# Antibody variants against ribosomal protein bL12

The target is the bacterial large ribosomal subunit protein bL12.

Target sequence: MSKEDILEAIASMSVMEVVELIEAMEEKFGVTAAAAVAAAPAAGGDAGAAAEEQTEFDLVLTSFGEKKVAVIKAVRGMTGQGLKEAKESVESAPTTLKEGLSKDEAEELKKQLEEAGATVEVK

Starting antibody Fv, numbered sequentially along each chain: VH: QVQLVQSGAEVKKPGASVKVSCKASGYTFTKELIHWVRQAPGQGLEWMGYIWALDGNAKYNEKFRGKATMTSDTSASTAYMELSSLRSDDTAVYYCARDGDDGYALGYWGQGTTVTVSS VL: DIVMTQSPSTLSASVGDRVTITCKASQDVRGELAWYQQKPGKAPKLLISDASKLQSGVPSRFSGSGSGTEFTLTISSLQPDDFATYFCQQLSYLPETFGQGTKLEIK

Co-folded model of the target and the binder:
Amino acid sequence: MSKEDILEAIASMSVMEVVELIEAMEEKFGVTAAAAVAAAPAAGGDAGAAAEEQTEFDLVLTSFGEKKVAVIKAVRGMTGQGLKEAKESVESAPTTLKEGLSKDEAEELKKQLEEAGATVEVK
Amino acid sequence: QVQLVQSGAEVKKPGASVKVSCKASGYTFTKELIHWVRQAPGQGLEWMGYIWALDGNAKYNEKFRGKATMTSDTSASTAYMELSSLRSDDTAVYYCARDGDDGYALGYWGQGTTVTVSS
Amino acid sequence: DIVMTQSPSTLSASVGDRVTITCKASQDVRGELAWYQQKPGKAPKLLISDASKLQSGVPSRFSGSGSGTEFTLTISSLQPDDFATYFCQQLSYLPETFGQGTKLEIK
């Protein structure tokens, strides 16, 4: 079964069916799914719409690691802060650096920060 | 080996616009800020702002908000600055610059682009 | 905006002299200050970062000191190649700002 087949099947499920699938996946893999699915609308009866996906993500710096200068440079770029503010943000980790990002934006920024030595979460 | 090469000199009439380019090489373009600095004839240096090449977001000195528009093209490793509604007091040399390797000061500079605005 | 005031505006000196240029910030900029050298028709060249960190390839006769609001650039024994205009820059706050420059001329 291809990834595309799985995605199409999920897209045709009702909200309740998606919730049940998530619970089954959580039990099977011993994990907790992201809270984005918990915000699904309580709209009555719509089947066949794709499950509501989280479309906005937050970038959280959890640690600046060993290369603080490189992390501060990246933070200046992504936030537009002056140097004093960027240093204060980085030194105050854990801290949210950006909110309301697309998944692709958040993952690319996370990659850049991790290459600089930081520990980062996309929430 | 880091190099910033700017477009050539421009002569413009008042009211026109100009777009200056800054082609970067010798490093990963998306990992560094590009700053723009101007120098009017016989004058000092004036910080105009910077752009982060990864996402194309710019931070402007408020003095130049509405005058300057900074963009980047990651596929060409090139930053741009467009100046609109040119006036004679926009005559200056415009530099692009990048942070130095281990700090925040401007360690690498383009050769400068002279923009002359005259009627 | 933070005003960076350099003194003197123009300095005449001879080869071999010890030269000091001062940069004063209107607010505390910590140690987030840089010094640049510029020769006519050329881009600025970074000499000193973080108030006192000498850049690679810059002669050791250049040194920087200071913190907070008052900073100095010193050339311990002036050479012919050192006649240029010098700028300080604060990086702490946006907008980043430069001093007005000090022109170092041969006497």
């Amino acid at each position: 079964m291809s990834k595309e087949d799985i995605l199409e099947a999920i897209a045709s499920m009702s909200v309740m069916e998606v919730v049940e699938l998530i619970e089954a996946m959580e039990e099977k893999f011993g994990v907790t799914a992201a809270a984005a699915v918990a915000a699904a609308p309580a709209a009555g009866g719509d089947a066949g719409a794709a499950a509501e996906e989280q479309t906005e993500f937050d970038l959280v710096l959890t640690s600046f690691g060993e290369k603080k200068v490189a992390v501060i440079k990246a933070v200046r770029g992504m936030t537009g802060q002056g140097l004093k503010e960027a240093k204060e943000s980085v030194e105050s980790a854990p801290t949210t650096l950006k909110e309301g990002l697309s998944k692709d934006e958040a993952e690319e920024l996370k990659k850049q920060l991790e290459e600089a030595g930081a520990t980062v979460e996309v929430k | 080996q880091v190099q910033l090469v700017q477009s050539g000199a421009e002569v413009k009439k008042p009211g026109a616009s100009v777009k200056v380019s800054c082609k970067a090489s010798g490093y990963t373009f998306t990992k560094e800020l590009i700053h723009w600095v101007r120098q009017a004839p016989g004058q000092g240096l004036e910080w105009m702002g910077y752009i982060w090449a990864l996402d194309g977001n710019a931070k402007y000195n408020e003095k130049f908000r509405g005058k300057a528009t900074m963009t980047s093209d990651t596929s060409a490793s090139t930053a741009y600055m467009e100046l609109s509604s040119l006036r004679s007091d926009d005559t200056a040399v415009y530099y692009c610059a990048r942070d130095g390797d281990d700090g925040y000061a401007l360690g690498y500079w383009g050769q400068g682009t002279t923009v002359t605005v005259s009627s | 905006d933070i005003v960076m005031t350099q003194s003197p505006s123009t300095l005449s000196a001879s080869v071999g002299d010890r030269v000091t240029i001062t940069c004063k910030a209107s607010q505390d900029v910590r140690g987030e200050l840089a010094w640049y050298q510029q020769k006519p028709g050329k881009a600025p060249k970074l000499l000193i970062s973080d108030a006192s960190k000498l850049q690679s390839g810059v002669p050791s006769r250049f040194s920087g000191s200071g913190s907070g609001t008052e900073f100095t650039l010193t050339i311990s024994s002036l050479q012919p190649d050192d006649f240029a205009t010098y700028f300080c820059q604060q990086l702490s706050y946006l907008p980043e700002t430069f001093g007005q420059g000090t022109k170092l001329e041969i006497k």

Every structure and outcome here is a computational prediction, and none has been confirmed by experiment.

## Round 1: heavy-chain L33E

Heavy-chain L33E scores far below the starting sequence, which remains the working design. The leucine, in CDR-H1, rests against R76 and G77 on a target helix. With glutamate there, the complex cannot be modelled reliably, so there are no new contacts to read. An acid near an arginine may look attractive, but it probably pays too much to shed its water in a spot that suits a nonpolar side chain.

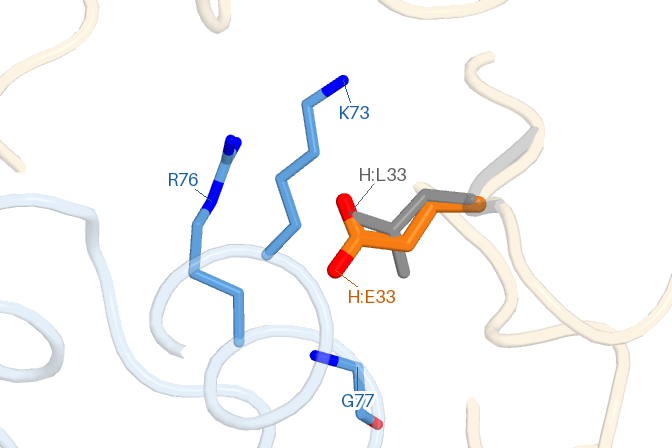
Heavy-chain L33E laid onto the earlier pose, with the old side chain gray, the new one orange and target K73, R76 and G77 blue. Here and below, any dashes link polar atoms that lie close in one sampled model; the text goes by what most predictions agree on, which may be fewer bonds.

## Round 2: heavy-chain W52F

In CDR-H2, heavy-chain W52F is predicted to be neutral and is not kept. Tryptophan covers target A74 and G77, whereas phenylalanine covers G77 and M78. Heavy-chain L54 gains target L109, while target R76 loses its contact with heavy-chain L33 and its salt bridge to light-chain E96. The smaller ring seems an adequate substitute on this helix.

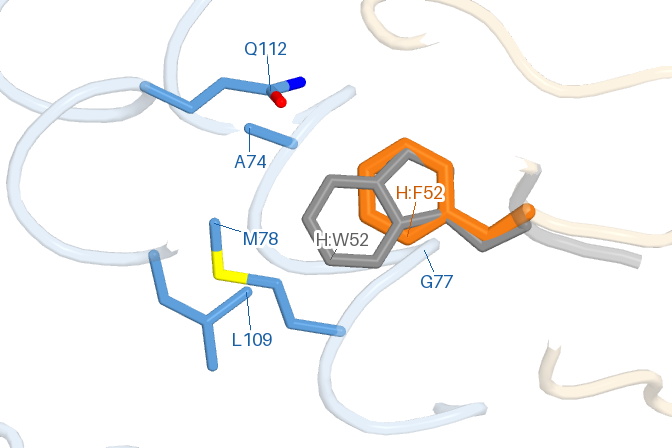
Heavy-chain W52F with target A74, G77, M78, L109 and Q112.

## Round 3: light-chain L91F

Light-chain L91F scores level with the working design, so leucine stays. The ring turns a glancing CDR-L3 contact with target L83 into real packing, but light-chain E32 stops leaning against target K87. The gain and the loss may cancel.

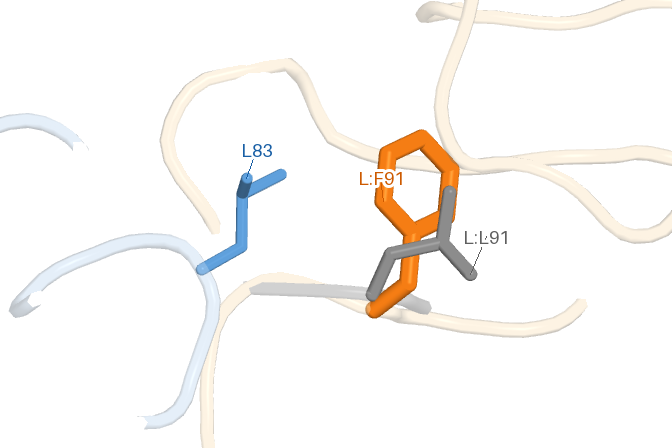
Light-chain L91F beside target L83.

## Round 4: heavy-chain Y104E

Heavy-chain Y104E is predicted to be harmless, though it is not adopted. This CDR-H3 tyrosine spreads across target V69, I72, K73, L83 and K87, and glutamate trades all that for a salt bridge to K87.

Other contacts shift too. Heavy-chain E32 and W52 settle against target K73, and W52 hydrogen-bonds to target Q112. Heavy-chain D99 and G100 let go of K73, and heavy-chain K31 loses its salt bridge to target E115. The new interactions plausibly compensate for the missing ring.

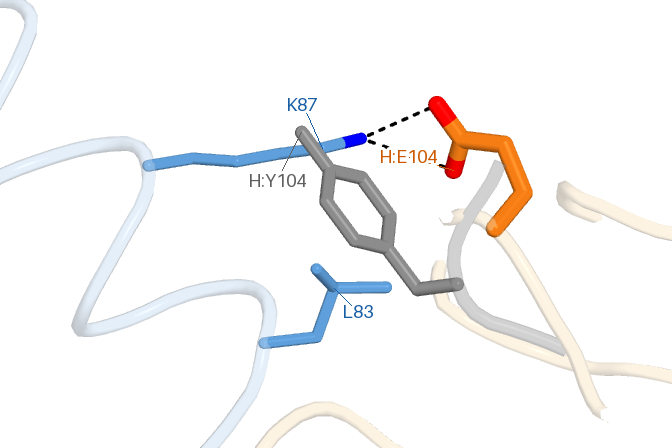
Heavy-chain Y104E with target L83 and K87, the old binder laid onto the new pose.

## Round 5: light-chain E32D

Light-chain E32D scores above the working design and is carried forward. The shorter CDR-L1 acid keeps the salt bridge to target K87 and the contact with L83, although it no longer lies against the lysine. Elsewhere, the backbone of heavy-chain D101 gains a hydrogen bond to target K73. Aspartate may make the same charge pair with less flexibility to give up.

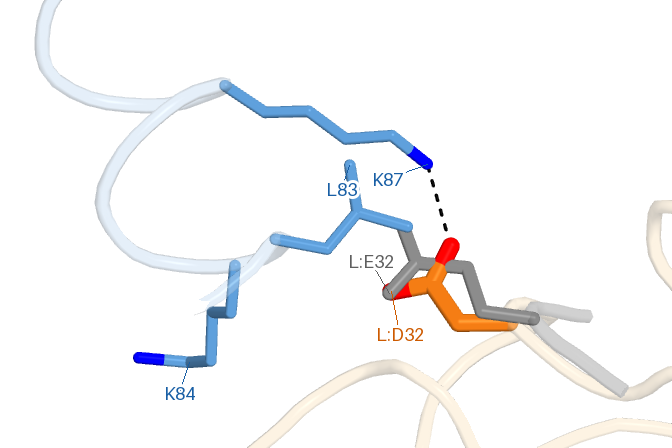
Light-chain E32D with target L83, K84 and K87.

## Round 6: light-chain E96Y

Light-chain E96Y is predicted to be strongly deleterious and is dropped. The CDR-L3 glutamate forms a salt bridge with target R76, and the tyrosine variant yields no trustworthy placement of the antibody. Losing the charge and adding a bulky ring beside the arginine could each contribute.

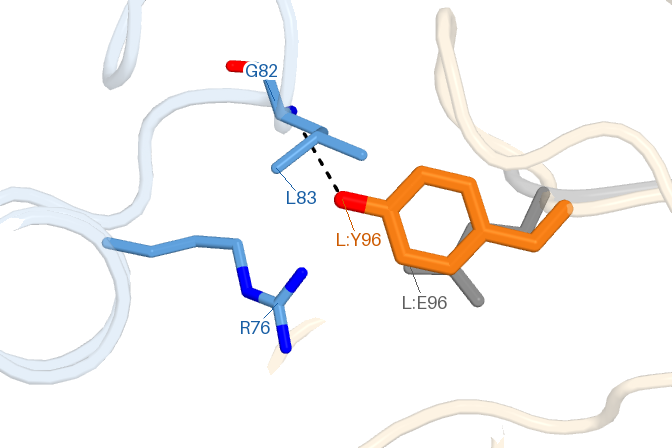
Light-chain E96Y with target R76, G82 and L83.

## Round 7: heavy-chain Y104M

With heavy-chain Y104M, the variant scores far below the working design, and tyrosine stays. Methionine still reaches target I72, K73 and L83 but misses V69 and K87, and the heavy-chain D101 backbone bond to K73 disappears.

Since glutamate is tolerated here, lost bulk alone is a poor explanation. Tyrosine and glutamate both engage K87, which may be what counts, although the glutamate result comes from before the change at light-chain position 32.

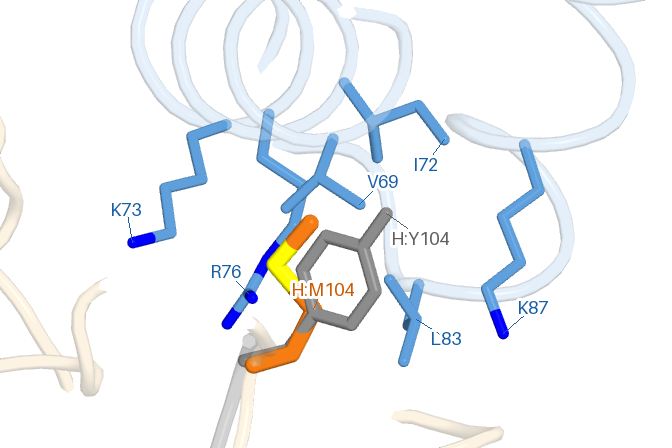
Heavy-chain Y104M among target V69, I72, K73, R76, L83 and K87.

## Round 8: light-chain D32S

Light-chain D32S is predicted to be very harmful, so aspartate is retained. Serine gives up the salt bridge to target K87 and only grazes L83, while heavy-chain W52 exchanges target A74 for M78. As either acid serves at this position, the missing charge is the likeliest cause.

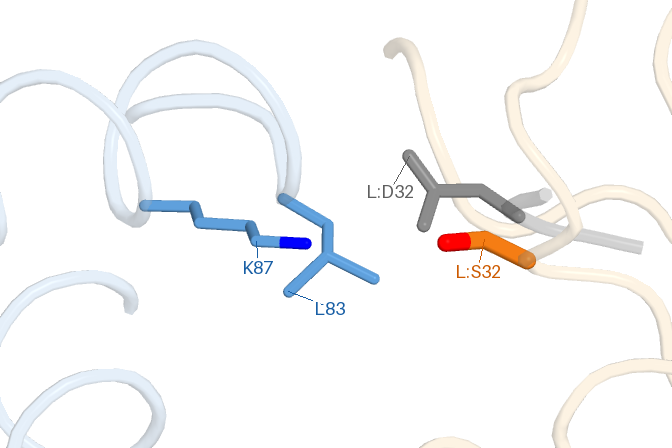
Light-chain D32S near target L83 and K87.

## Round 9: light-chain L94I

Light-chain L94I scores about the same as the working design and is set aside. Both isomers sit against G82 in a target loop, so this CDR-L3 contact appears indifferent to where the side chain branches.

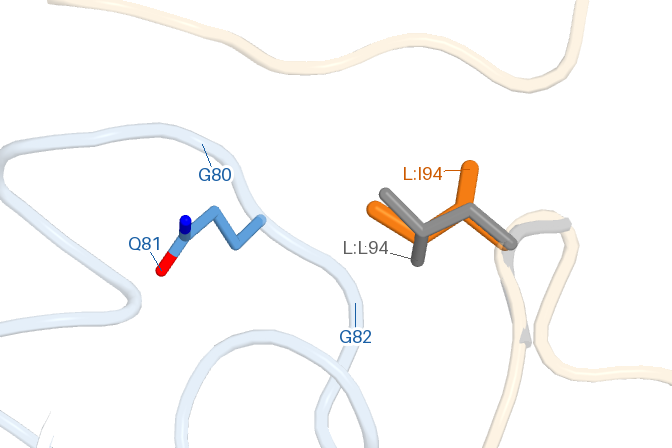
Light-chain L94I with target G80, Q81 and G82.

## Round 10: heavy-chain G103N

Heavy-chain G103N is predicted to be beneficial and joins the working design. Either residue hydrogen-bonds to target K73 through its backbone, and the only other change is that heavy-chain W52 loses target A74. The contacts do not explain the gain. Replacing glycine might steady CDR-H3, but that is conjecture.

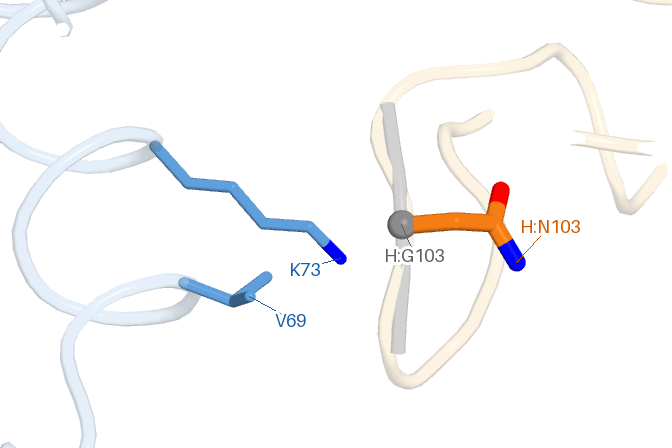
Heavy-chain G103N beside target V69 and K73.

## Round 11: light-chain D32W

The light-chain D32W mutation scores far below the working design and is discarded. The indole lies across target L83, K84 and K87, but the salt bridge is gone. Heavy-chain Y104 also loses K87, while heavy-chain W52 regains target A74. Taken with serine, this suggests that the lysine needs an opposite charge here, and that broader packing is no replacement.

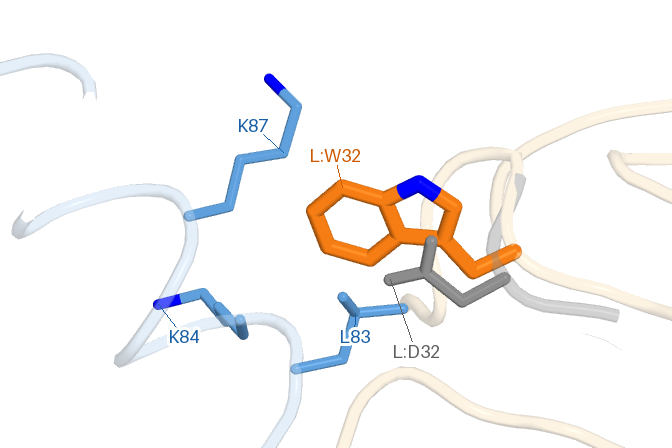
Light-chain D32W with target L83, K84 and K87.

## Round 12: heavy-chain T30S

Heavy-chain T30S is predicted to be neutral, leaving the working design unchanged. The CDR-H1 threonine only brushes target Q112, and serine has no consistent contact, so there is probably little to lose.

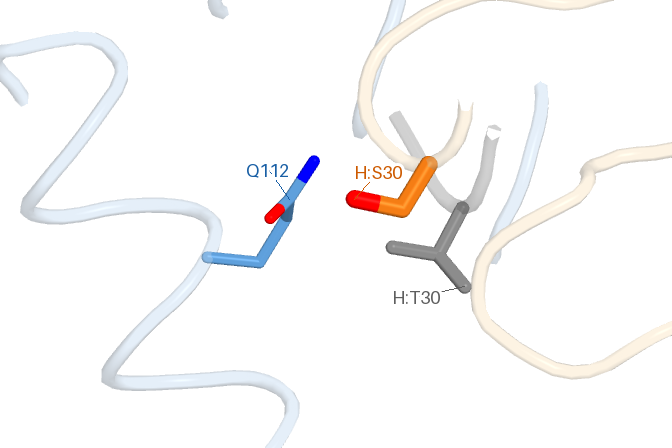
Heavy-chain T30S near target Q112.

## Round 13: light-chain Y93H

In CDR-L3, light-chain Y93H scores on a par with the working design and is not taken up. Tyrosine lies against target K84, which histidine scarcely reaches. Light-chain R30 also ceases to sit close to that lysine's positive charge, and the reduced repulsion may offset the lost packing.

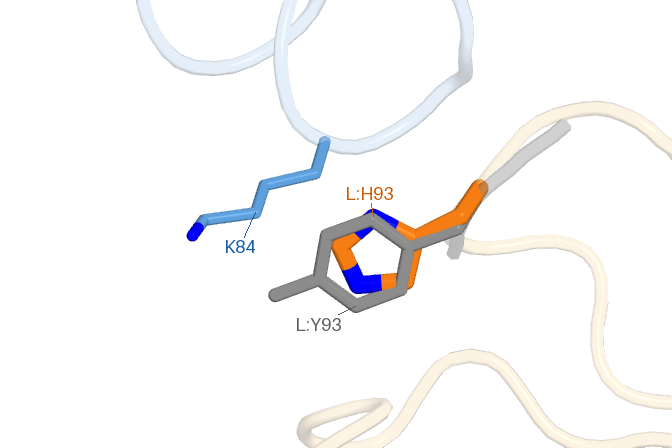
Light-chain Y93H beside target K84.

## Round 14: heavy-chain L54P

Heavy-chain L54P is predicted to be helpful and enters the working design. By this stage the leucine touches target E108 and Q112, and proline keeps only Q112. Nearby, heavy-chain W52 recovers target A74 and hydrogen-bonds to Q112, while heavy-chain K31 loses its salt bridge to target E115. Proline restricts the backbone and may hold CDR-H2 in a shape that seats the tryptophan better.

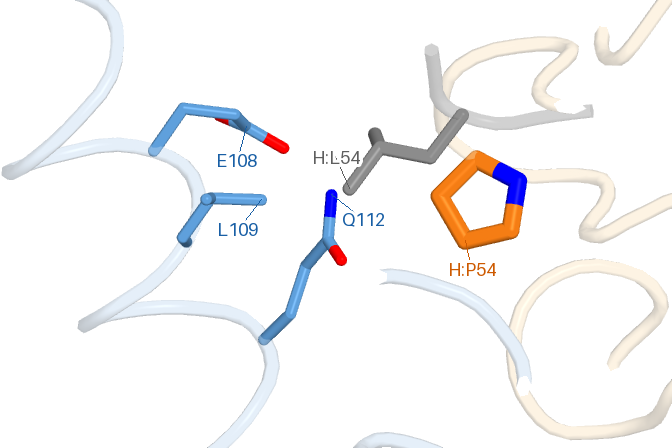
Heavy-chain L54P with target E108, L109 and Q112.

## Round 15: light-chain L91I

Light-chain L91I scores much like the working design, which keeps its leucine. At this point leucine is in full contact with target L83, and isoleucine does the same job. Together with phenylalanine, this points to a position that accepts several hydrophobic shapes.

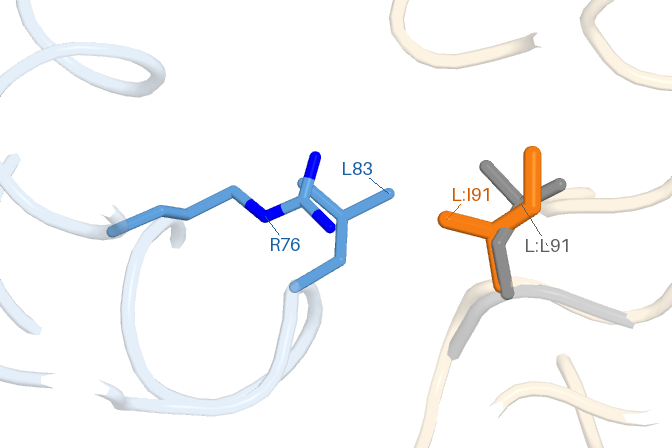
Light-chain L91I with target R76 and L83.

## Round 16: heavy-chain W52S

Heavy-chain W52S scores below the working design and is not kept. Serine still meets target G77 but loses both the A74 contact and the hydrogen bond to Q112. Phenylalanine, tolerated in the starting background, cannot make that bond either, so reduced coverage of the helix is the more consistent explanation.

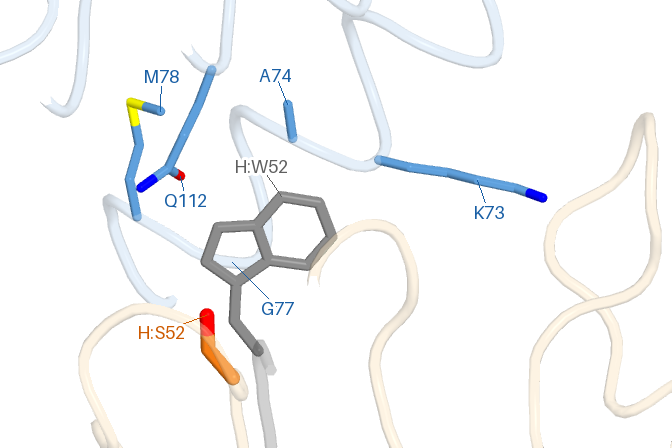
Heavy-chain W52S with target K73, A74, G77, M78 and Q112.

## The final design and what the target wants

The best design is the one from round 14, combining light-chain E32D with heavy-chain G103N and L54P. It scores far above the start, and its interface is predicted with confidence.

Final sequence: VH: QVQLVQSGAEVKKPGASVKVSCKASGYTFTKELIHWVRQAPGQGLEWMGYIWAPDGNAKYNEKFRGKATMTSDTSASTAYMELSSLRSDDTAVYYCARDGDDNYALGYWGQGTTVTVSS VL: DIVMTQSPSTLSASVGDRVTITCKASQDVRGDLAWYQQKPGKAPKLLISDASKLQSGVPSRFSGSGSGTEFTLTISSLQPDDFATYFCQQLSYLPETFGQGTKLEIK

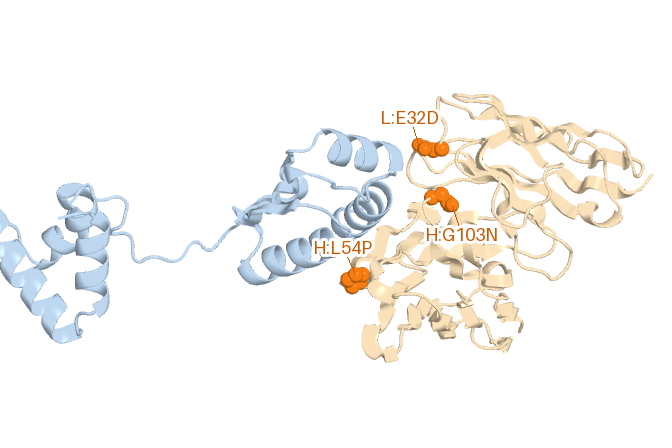
The whole final complex, with the target pale blue, the binder pale orange and side chains that differ from the start as orange spheres.

The predictions favor acids facing the target's basic residues. The clearest cases are light-chain position 32, preferably aspartate, against target K87, and light-chain E96 against target R76. Heavy-chain E32 and D99 pair with target K73 and R76 respectively, though neither is varied. Also untested are the hydrogen bonds from heavy-chain Y50 and light-chain S92 to the target backbone.

Around these charges, the models favor leucine at heavy-chain 33, an aromatic ring at heavy-chain 52, and a residue at heavy-chain 104 that reaches target K87. They also prefer proline at heavy-chain 54 and asparagine at heavy-chain 103, possibly for loop shape. Light-chain 91, 93 and 94 and heavy-chain 30 tolerate the conservative mutations tried.

The changes predicted to cost most are uncharged replacements for the light-chain acids at 32 and 96, glutamate at heavy-chain 33 and methionine at heavy-chain 104. Shrinking heavy-chain 52 to serine costs less but is also best avoided.